# Nanobody design against the ribonuclease VapC

Target, VapC from Halobacteria: MLLDTSFLIDLMNGEEGAVEKARELEADLVQQRLSAMTLFELYYGIARASRSAEERETVESVLASKPIHPADTAVMRKAGRLSGELANDGTPVGDVIIAATAQVVDEPVLTRNESDFDRLGVDIESY

Starting nanobody (VHH): QVQLVESGGGMVQPGGSLRLSCAASGFIFSLAAMSWVRRAPGKGPEWVSTISNLGGYTSYADSVKGRFTISRDNAKNTLYLQMNSLKPEDTALYYCARHKLFGGPGEYEHWGQGTQVTVSS

The two are predicted to dock like this:
């Protein structure tokens, strides 16, 4: 399972659906994987935060338990092709990189924003 | 359902000590940064102290530094405030509050009902 940034934020904010989904994944021993793009998005949020030290500790406590797939050459080639095929239709580059990562690791994307991934050729899991 | 329940308030003489507790349920306590906020009679809310989700970072209002200590026990889902060298100015209703990740200053998602602390001679 490749976790989208939205799922992690909902989990850290105690959203009931995200908490329940996280417990299901743990109970079923499902691998919870992250894109390197999720790191970018979370550390961007920390840098803009007024309480950056405590928010960094929260973010890093979640990241410590989850393998992160790098935005390596394979991911970025796939992201570039996918982005080019969309003809810059307004899809955020971050979603393209997350989708490309999911394709490389052959895992569904867990997200609250199903429509953001509909056109990116990945399996979607919602919560 | 998220619940925050404060306890440990009471009446105390100046220079005394109290320990406040906040029992949390309905969310993953170990993923939430927490604060103590107080409301003195006739005043708006005043931030007292903050602790990060694992306790690695703490901060205090200048008015309580050196006298108050915030702590948490994530195994018991409980937040604490040890208050020493209490002053009449510390008289207030004390609330625990859960932070919203990436929220602005003073943006809290949930509050308890509070516990009263009264410091008088």
């Amino acid at each position: 399972m490749l976790l989208d940034t939205s799922f992690l934020i909902d989990l850290m904010n105690g959203e009931e659906g995200a908490v329940e989904k996280a417990r299901e994944l743990e109970a079923d021993l499902v691998q919870q994987r992250l894109s390197a793009m999720t790191l970018f998005e979370l550390y961007y949020g920390i840098a803009r935060a007024s309480r950056s030290a405590e928010e960094r500790e929260t973010v890093e406590s979640v990241l410590a338990s989850k393998p992160i797939h790098p935005a390596d050459t394979a991911v970025m080639r796939k992201a570039g092709r996918l982005s080019g095929e969309l003809a810059n239709d307004g899809t955020p580059v971050g979603d393209v990189i997350i989708a490309a990562t999911a394709q490389v690791v052959d895992e569904p994307v867990l997200t609250r924003n199903e429509s953001d991934f509909d056109r990116l050729g990945v399996d979607i899991e919602s919560y | 359902q998220v619940q925050l329940v404060e306890s440990g308030g009471g009446m105390v003489q100046p220079g005394g000590s109290l320990r406040l507790s906040c029992a949390a349920s309905g969310f993953i306590f170990s993923l939430a940064a927490m604060s103590w906020v107080r409301r003195a009679p006739g005043k708006g809310p005043e931030w007292v102290s903050t602790i990060s989700n694992l306790g690695g970072y703490t901060s205090y209002a200048d008015s309580v530094k050196g006298r108050f200590t915030i702590s948490r026990d994530n195994a018991k889902n409980t937040l604490y405030l040890q208050m020493n060298s209490l002053k009449p100015e510390d008289t207030a209703l004390y609330y625990c509050a859960r932070h919203k990740l990436f929220g602005g200053p003073g943006e809290y998602e949930h509050w308890g009902q509070g516990t009263q602390v009264t410091v008088s001679s």

The site is mostly helical. The binder's CDR2 meets the acidic stretch around target Glu54 and Glu57, while CDR1 rests on target Leu11 and Val62. CDR3 reaches target Asn13, Arg51 and a hydrophobic patch around target Leu42 and Ile46. Both chains are numbered sequentially, without an antibody scheme.

All structures and outcomes here are computed, not measured.

## Round 1: Glu109Thr

Glu109Thr, in CDR3, gives a large predicted gain and becomes the running best. Both side chains only graze target Asn13. Binder Arg98, however, gains packing on that residue and a hydrogen bond to the target Met12 backbone, while binder Ser52 stops packing on target Glu57. Removing a negative charge may suit this acidic target, or may free Arg98 to engage it.

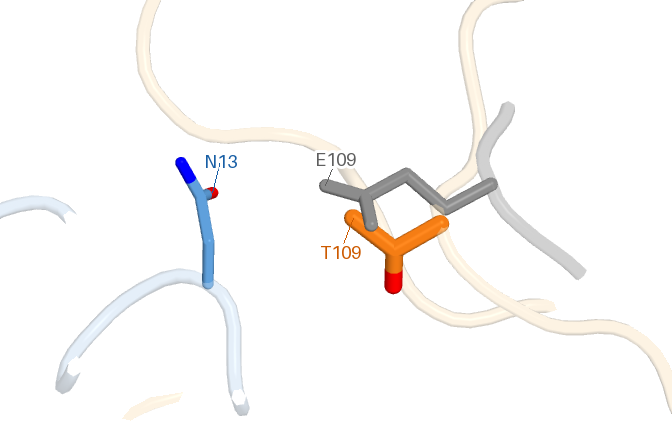
Glu109Thr beside target Asn13, with the old side chain gray, the new one orange and the target blue. Only one of the repeated predictions is pictured each time, with dashes for its possible hydrogen bonds; the text follows the consensus of the predictions, so the two can differ.

## Round 2: His99Pro

His99Pro leaves predicted binding about level and is not kept. This CDR3 histidine packs against and hydrogen-bonds to target Arg51, which proline hardly reaches. Binder Ile28 also leaves target Leu11, while binder Ser52 regains its packing on target Glu57. The histidine's hydrogen bond appears to contribute little.

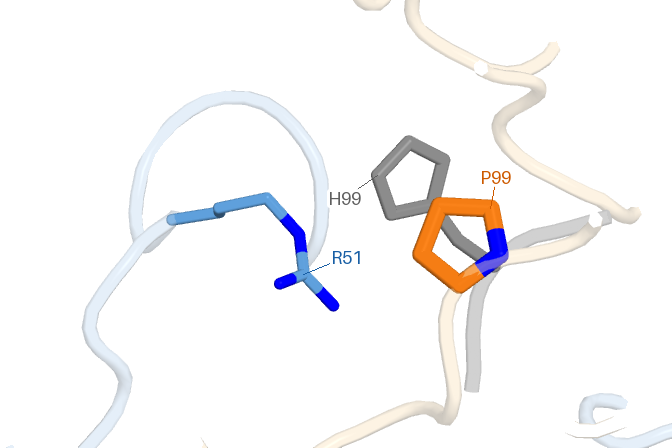
His99Pro beside target Arg51.

## Round 3: Leu101Ile

Leu101Ile makes a better predicted binder and is carried forward. This CDR3 residue keeps its packing on target Met12, Glu55 and Thr58 and its backbone hydrogen bond to target Asn13, and now packs against Asn13 too. Binder Leu31 adds contact with target Ser61, and binder Phe102 with target Val59. Branching closer to the backbone may seat the loop more snugly without adding bulk.

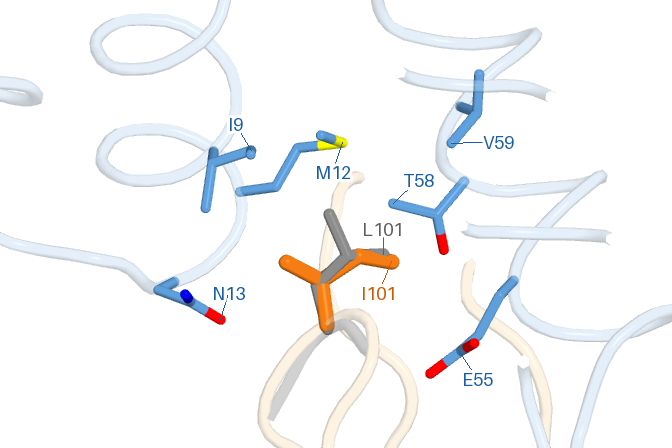
Leu101Ile among target Met12, Asn13, Glu55 and Thr58.

## Round 4: Phe102Gly

Phe102Gly causes a large predicted loss and is dropped. In the running best, this CDR3 ring lies against target Leu42, Gly45, Ile46, Glu55 and Val59. The variant cannot be placed reliably, so its contacts are unknown. Glycine presumably removes a hydrophobic anchor and may also loosen the loop.

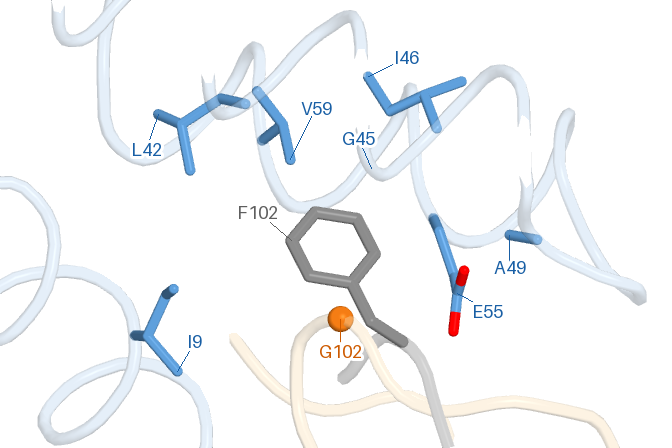
Phe102Gly laid onto the earlier pose, with target Leu42, Gly45, Ile46, Glu55 and Val59.

## Round 5: Asn53His + Ile101Asn

Asn53His + Ile101Asn yields a far poorer predicted binder, so the running best stands. Asn53, in CDR2, hydrogen-bonds to target Glu57, Thr58 and Ser61, while binder Ile101 covers target Met12 and its surroundings. No dependable pose emerges for the variant. Histidine may fit the polar network badly, and asparagine may be costly to bury at position 101, but their effects cannot be separated.

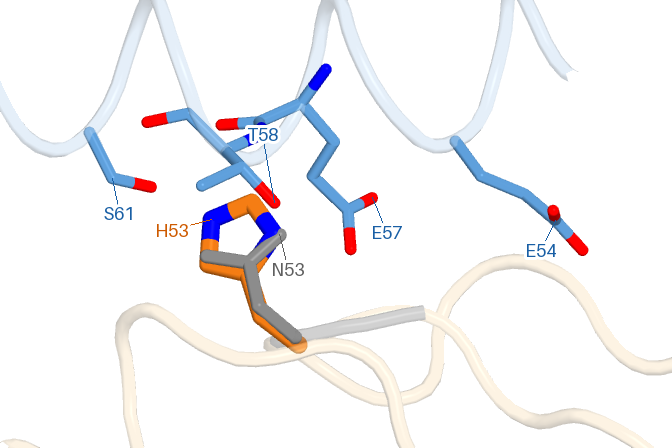
Asn53His laid onto the earlier pose, with target Glu54, Glu57, Thr58 and Ser61.

## Round 6: Ser52Asn

Ser52Asn, in CDR2, is a predicted loss and is set aside. Like serine, asparagine packs against target Glu54 and hydrogen-bonds to target Glu57. Yet binder Asn53, Leu54 and Gly55 all lose their backbone hydrogen bonds to Glu57. The larger side chain probably disturbs the way the loop cradles that carboxylate.

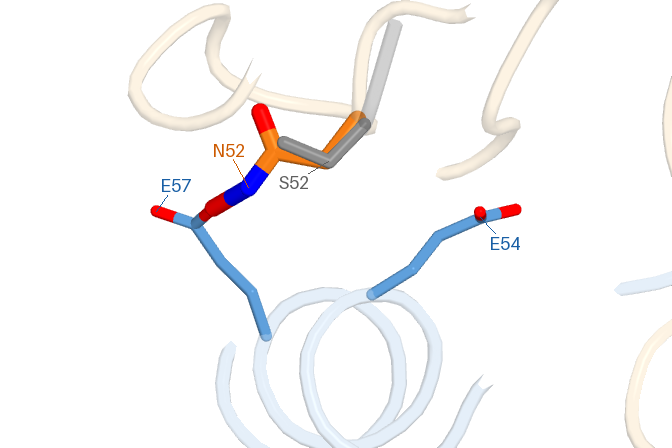
Ser52Asn beside target Glu54 and Glu57.

## Round 7: Ala33Ile + Gly56Ser

A predicted gain follows Ala33Ile + Gly56Ser, and both mutations join the running best. In CDR1, Ala33 has no consistent contact, whereas isoleucine reaches target Glu54 and Glu55. In CDR2, Ser56 hydrogen-bonds to target Glu57, replacing glycine's backbone bond, though binder Gly55 loses its own.

Binder Leu31 leaves target Leu11 and gains a backbone hydrogen bond to target Thr58, while binder Phe102 trades target Val59 for Ile9. Filling space beside the glutamates' carbon chains plausibly helps, but neither mutation is tested alone.

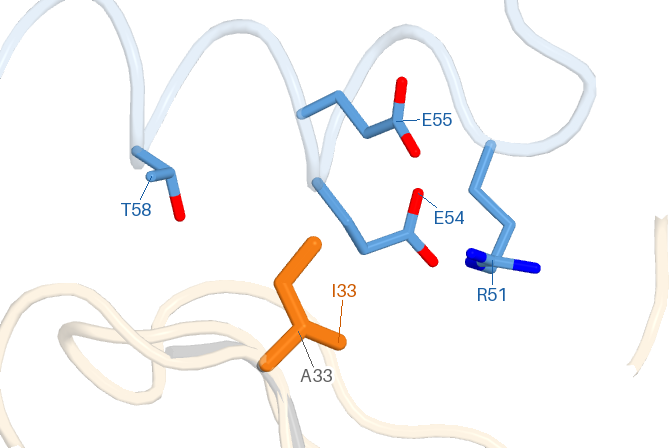
Ala33Ile among target Arg51, Glu54, Glu55 and Thr58.

## Round 8: Ile28Leu + Leu31Gly

Ile28Leu + Leu31Gly brings a large predicted loss and is discarded. Leu28 fails to hold isoleucine's contact with target Leu11. Gly31 merely brushes target Met12 and Thr58, giving up leucine's backbone bond to Thr58 and its packing on target Ser61 and Val62. CDR1 seems to need this hydrophobic contact, although either mutation could dominate the loss.

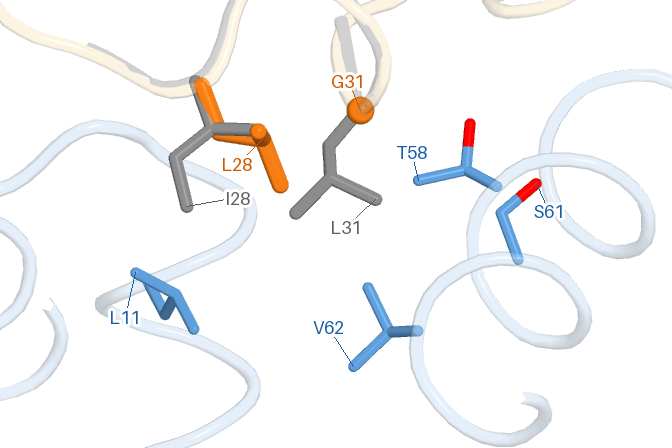
Ile28Leu + Leu31Gly with target Leu11, Thr58, Ser61 and Val62.

## Round 9: Phe102Val

With Phe102Val the design is a poorer predicted binder, so phenylalanine stays. Valine retains the backbone hydrogen bond to target Glu55 but loses the packing on target Ile9, Leu42, Gly45 and Ile46. New hydrogen bonds from binder Thr50 and Ser59 to target Arg51 do not make up the difference. Valine is hydrophobic but apparently too short for this patch.

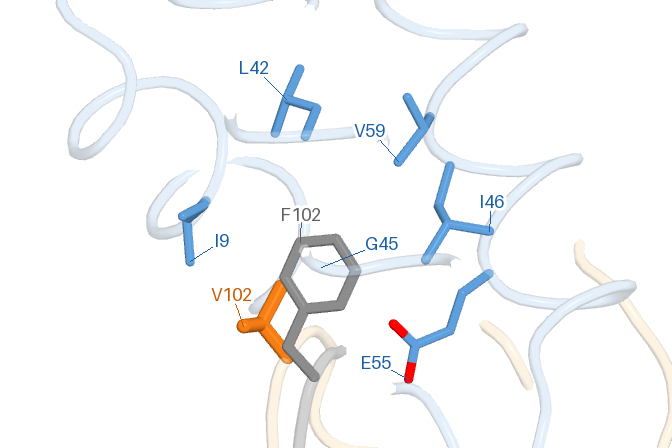
Phe102Val with target Ile9, Leu42, Gly45, Ile46 and Glu55.

## Round 10: Gly26Met + Asn53Thr

Gly26Met + Asn53Thr produces a large predicted loss, and neither is kept. Position 26, in CDR1, only skims target Val19 and Arg23 with either residue. Thr53 still bonds to target Glu57 and packs against target Thr58, but lacks asparagine's hydrogen bonds to target Thr58 and Ser61. Those missing bonds are the likelier cause, though a cost from methionine cannot be excluded.

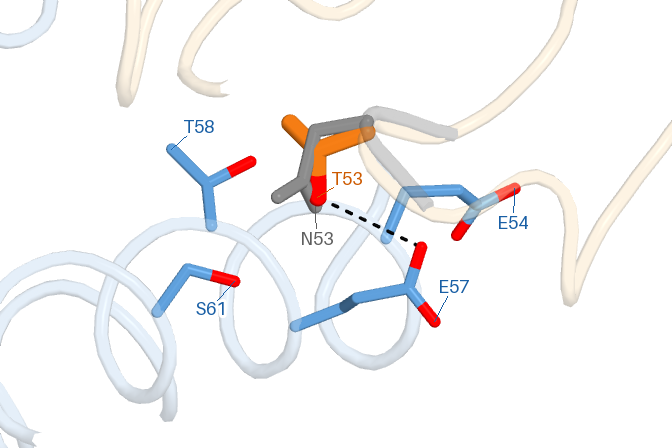
Asn53Thr with target Glu54, Glu57, Thr58 and Ser61.

## Round 11: Asn53Ala + Leu54Lys

Asn53Ala + Leu54Lys is a poorer predicted binder and is not adopted. Lys54 reproduces leucine's contacts with target Glu57. Ala53 keeps only its backbone bond to that glutamate and loses target Thr58 and Ser61 entirely. The pattern again suggests that the asparagine's amide matters, and any benefit from lysine's positive charge is not enough to compensate.

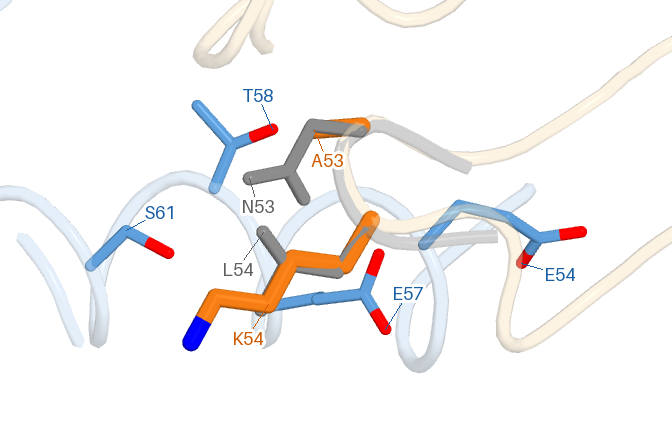
Asn53Ala + Leu54Lys with target Glu54, Glu57, Thr58 and Ser61.

## Round 12: His99Val

Predicted binding is essentially unchanged by His99Val, and histidine remains. In the running best it packs against target Arg51, whereas valine makes only glancing contact with target Asn13 and Arg51. As with proline, losing this packing seems to cost little.

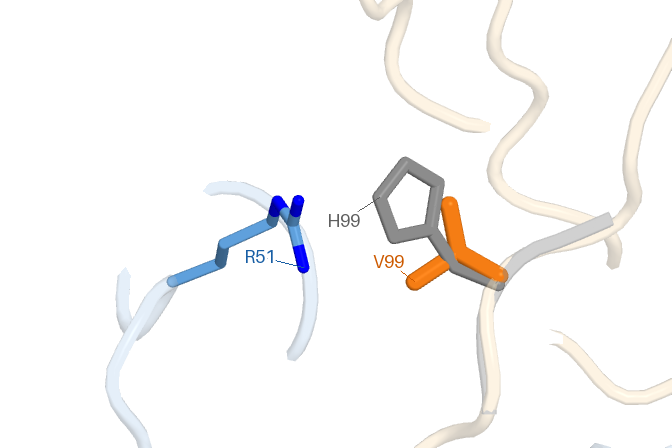
His99Val beside target Arg51.

## Round 13: Leu31Ile + Ser56Met

Leu31Ile + Ser56Met is predicted to bind about as well as the running best, which stays. Ile31 preserves the backbone bond to target Thr58 and the packing on target Val62, exchanging target Ser61 for Leu11 and Met12. Met56 packs against target Glu57 instead of hydrogen-bonding to it, and binder Tyr57 loses its packing there. Both mutations may be tolerated, or their effects may cancel.

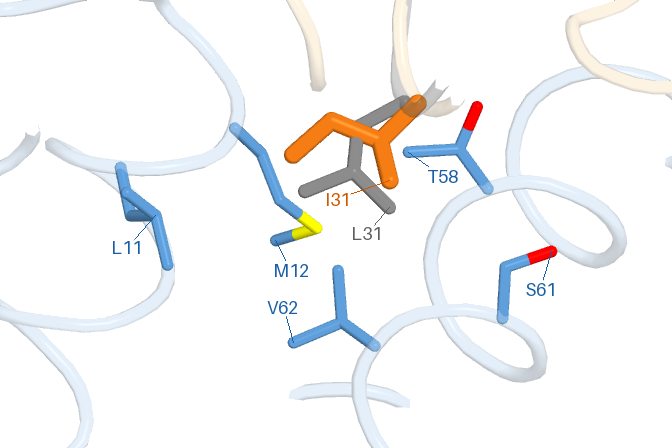
Leu31Ile among target Leu11, Met12, Thr58, Ser61 and Val62.

## Round 14: Phe27His

Phe27His makes no clear difference to predicted binding and is left out. This CDR1 phenylalanine lightly touches target Gly14, Val19 and Arg23, and histidine grazes only Arg23. The position appears too peripheral for the swap to matter.

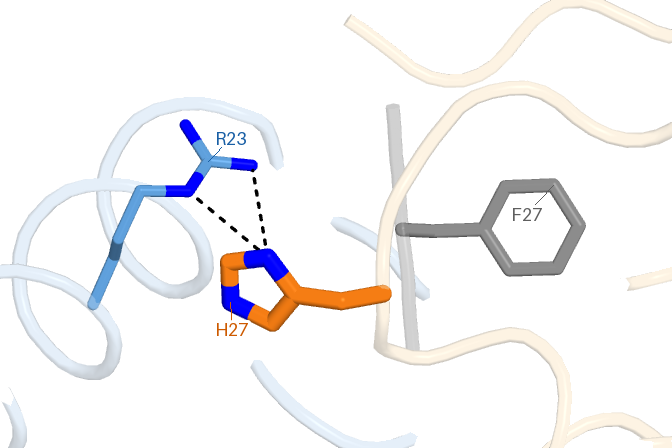
Phe27His beside target Arg23, with the old binder laid onto the new pose.

## Round 15: Thr109Asn

Thr109Asn is neutral for predicted binding, so threonine is retained. In the running best it packs against target Asn13, while asparagine hydrogen-bonds to that residue's backbone. In exchange, binder Arg98 loses the contacts it gained in round 1. Their loss at little net cost suggests that shedding glutamate's charge matters more than having threonine specifically.

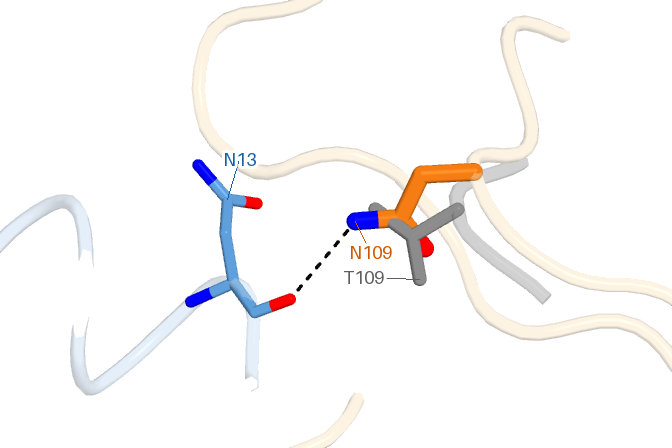
Thr109Asn beside target Asn13.

## The overall best design

The best design comes from round 7 and carries Ala33Ile + Gly56Ser + Leu101Ile + Glu109Thr. It is a far better predicted binder than the start, and its interface is modelled with confidence.

Final sequence: QVQLVESGGGMVQPGGSLRLSCAASGFIFSLAIMSWVRRAPGKGPEWVSTISNLGSYTSYADSVKGRFTISRDNAKNTLYLQMNSLKPEDTALYYCARHKIFGGPGEYTHWGQGTQVTVSS

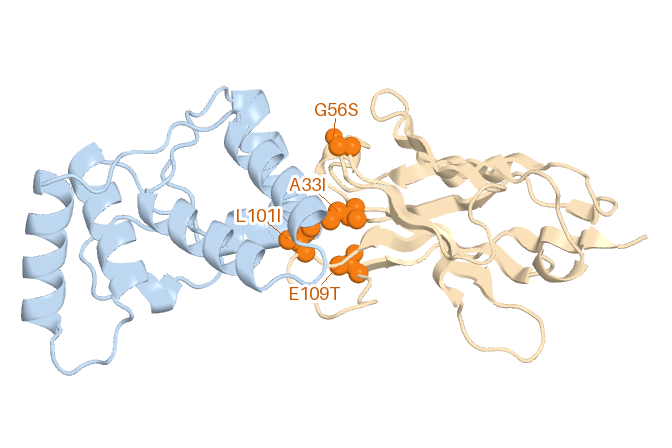
The final complex, with the target pale blue, the binder pale orange and side chains that differ from the start as orange spheres.

## What this target wants from a binder

In CDR3, the predictions favor a large hydrophobic side chain, Phe102, against target Ile9, Leu42, Gly45 and Ile46. They prefer isoleucine to leucine at binder position 101, and a neutral polar residue to glutamate at 109.

In CDR2, they favor a compact loop around target Glu57, with a small Ser52 and with Asn53 bonding to target Thr58 and Ser61. Every variant replacing Asn53 is a predicted loss, although each carries a second mutation. In CDR1, they favor aliphatic side chains at 28, 31 and 33, also on the evidence of paired mutations, with Ile33 introduced alongside Ser56.

Binder positions 27 and 99 tolerate the substitutions tried. The predictions argue against shrinking Phe102, enlarging Ser52, stripping hydrophobic contacts from CDR1 or returning glutamate to position 109.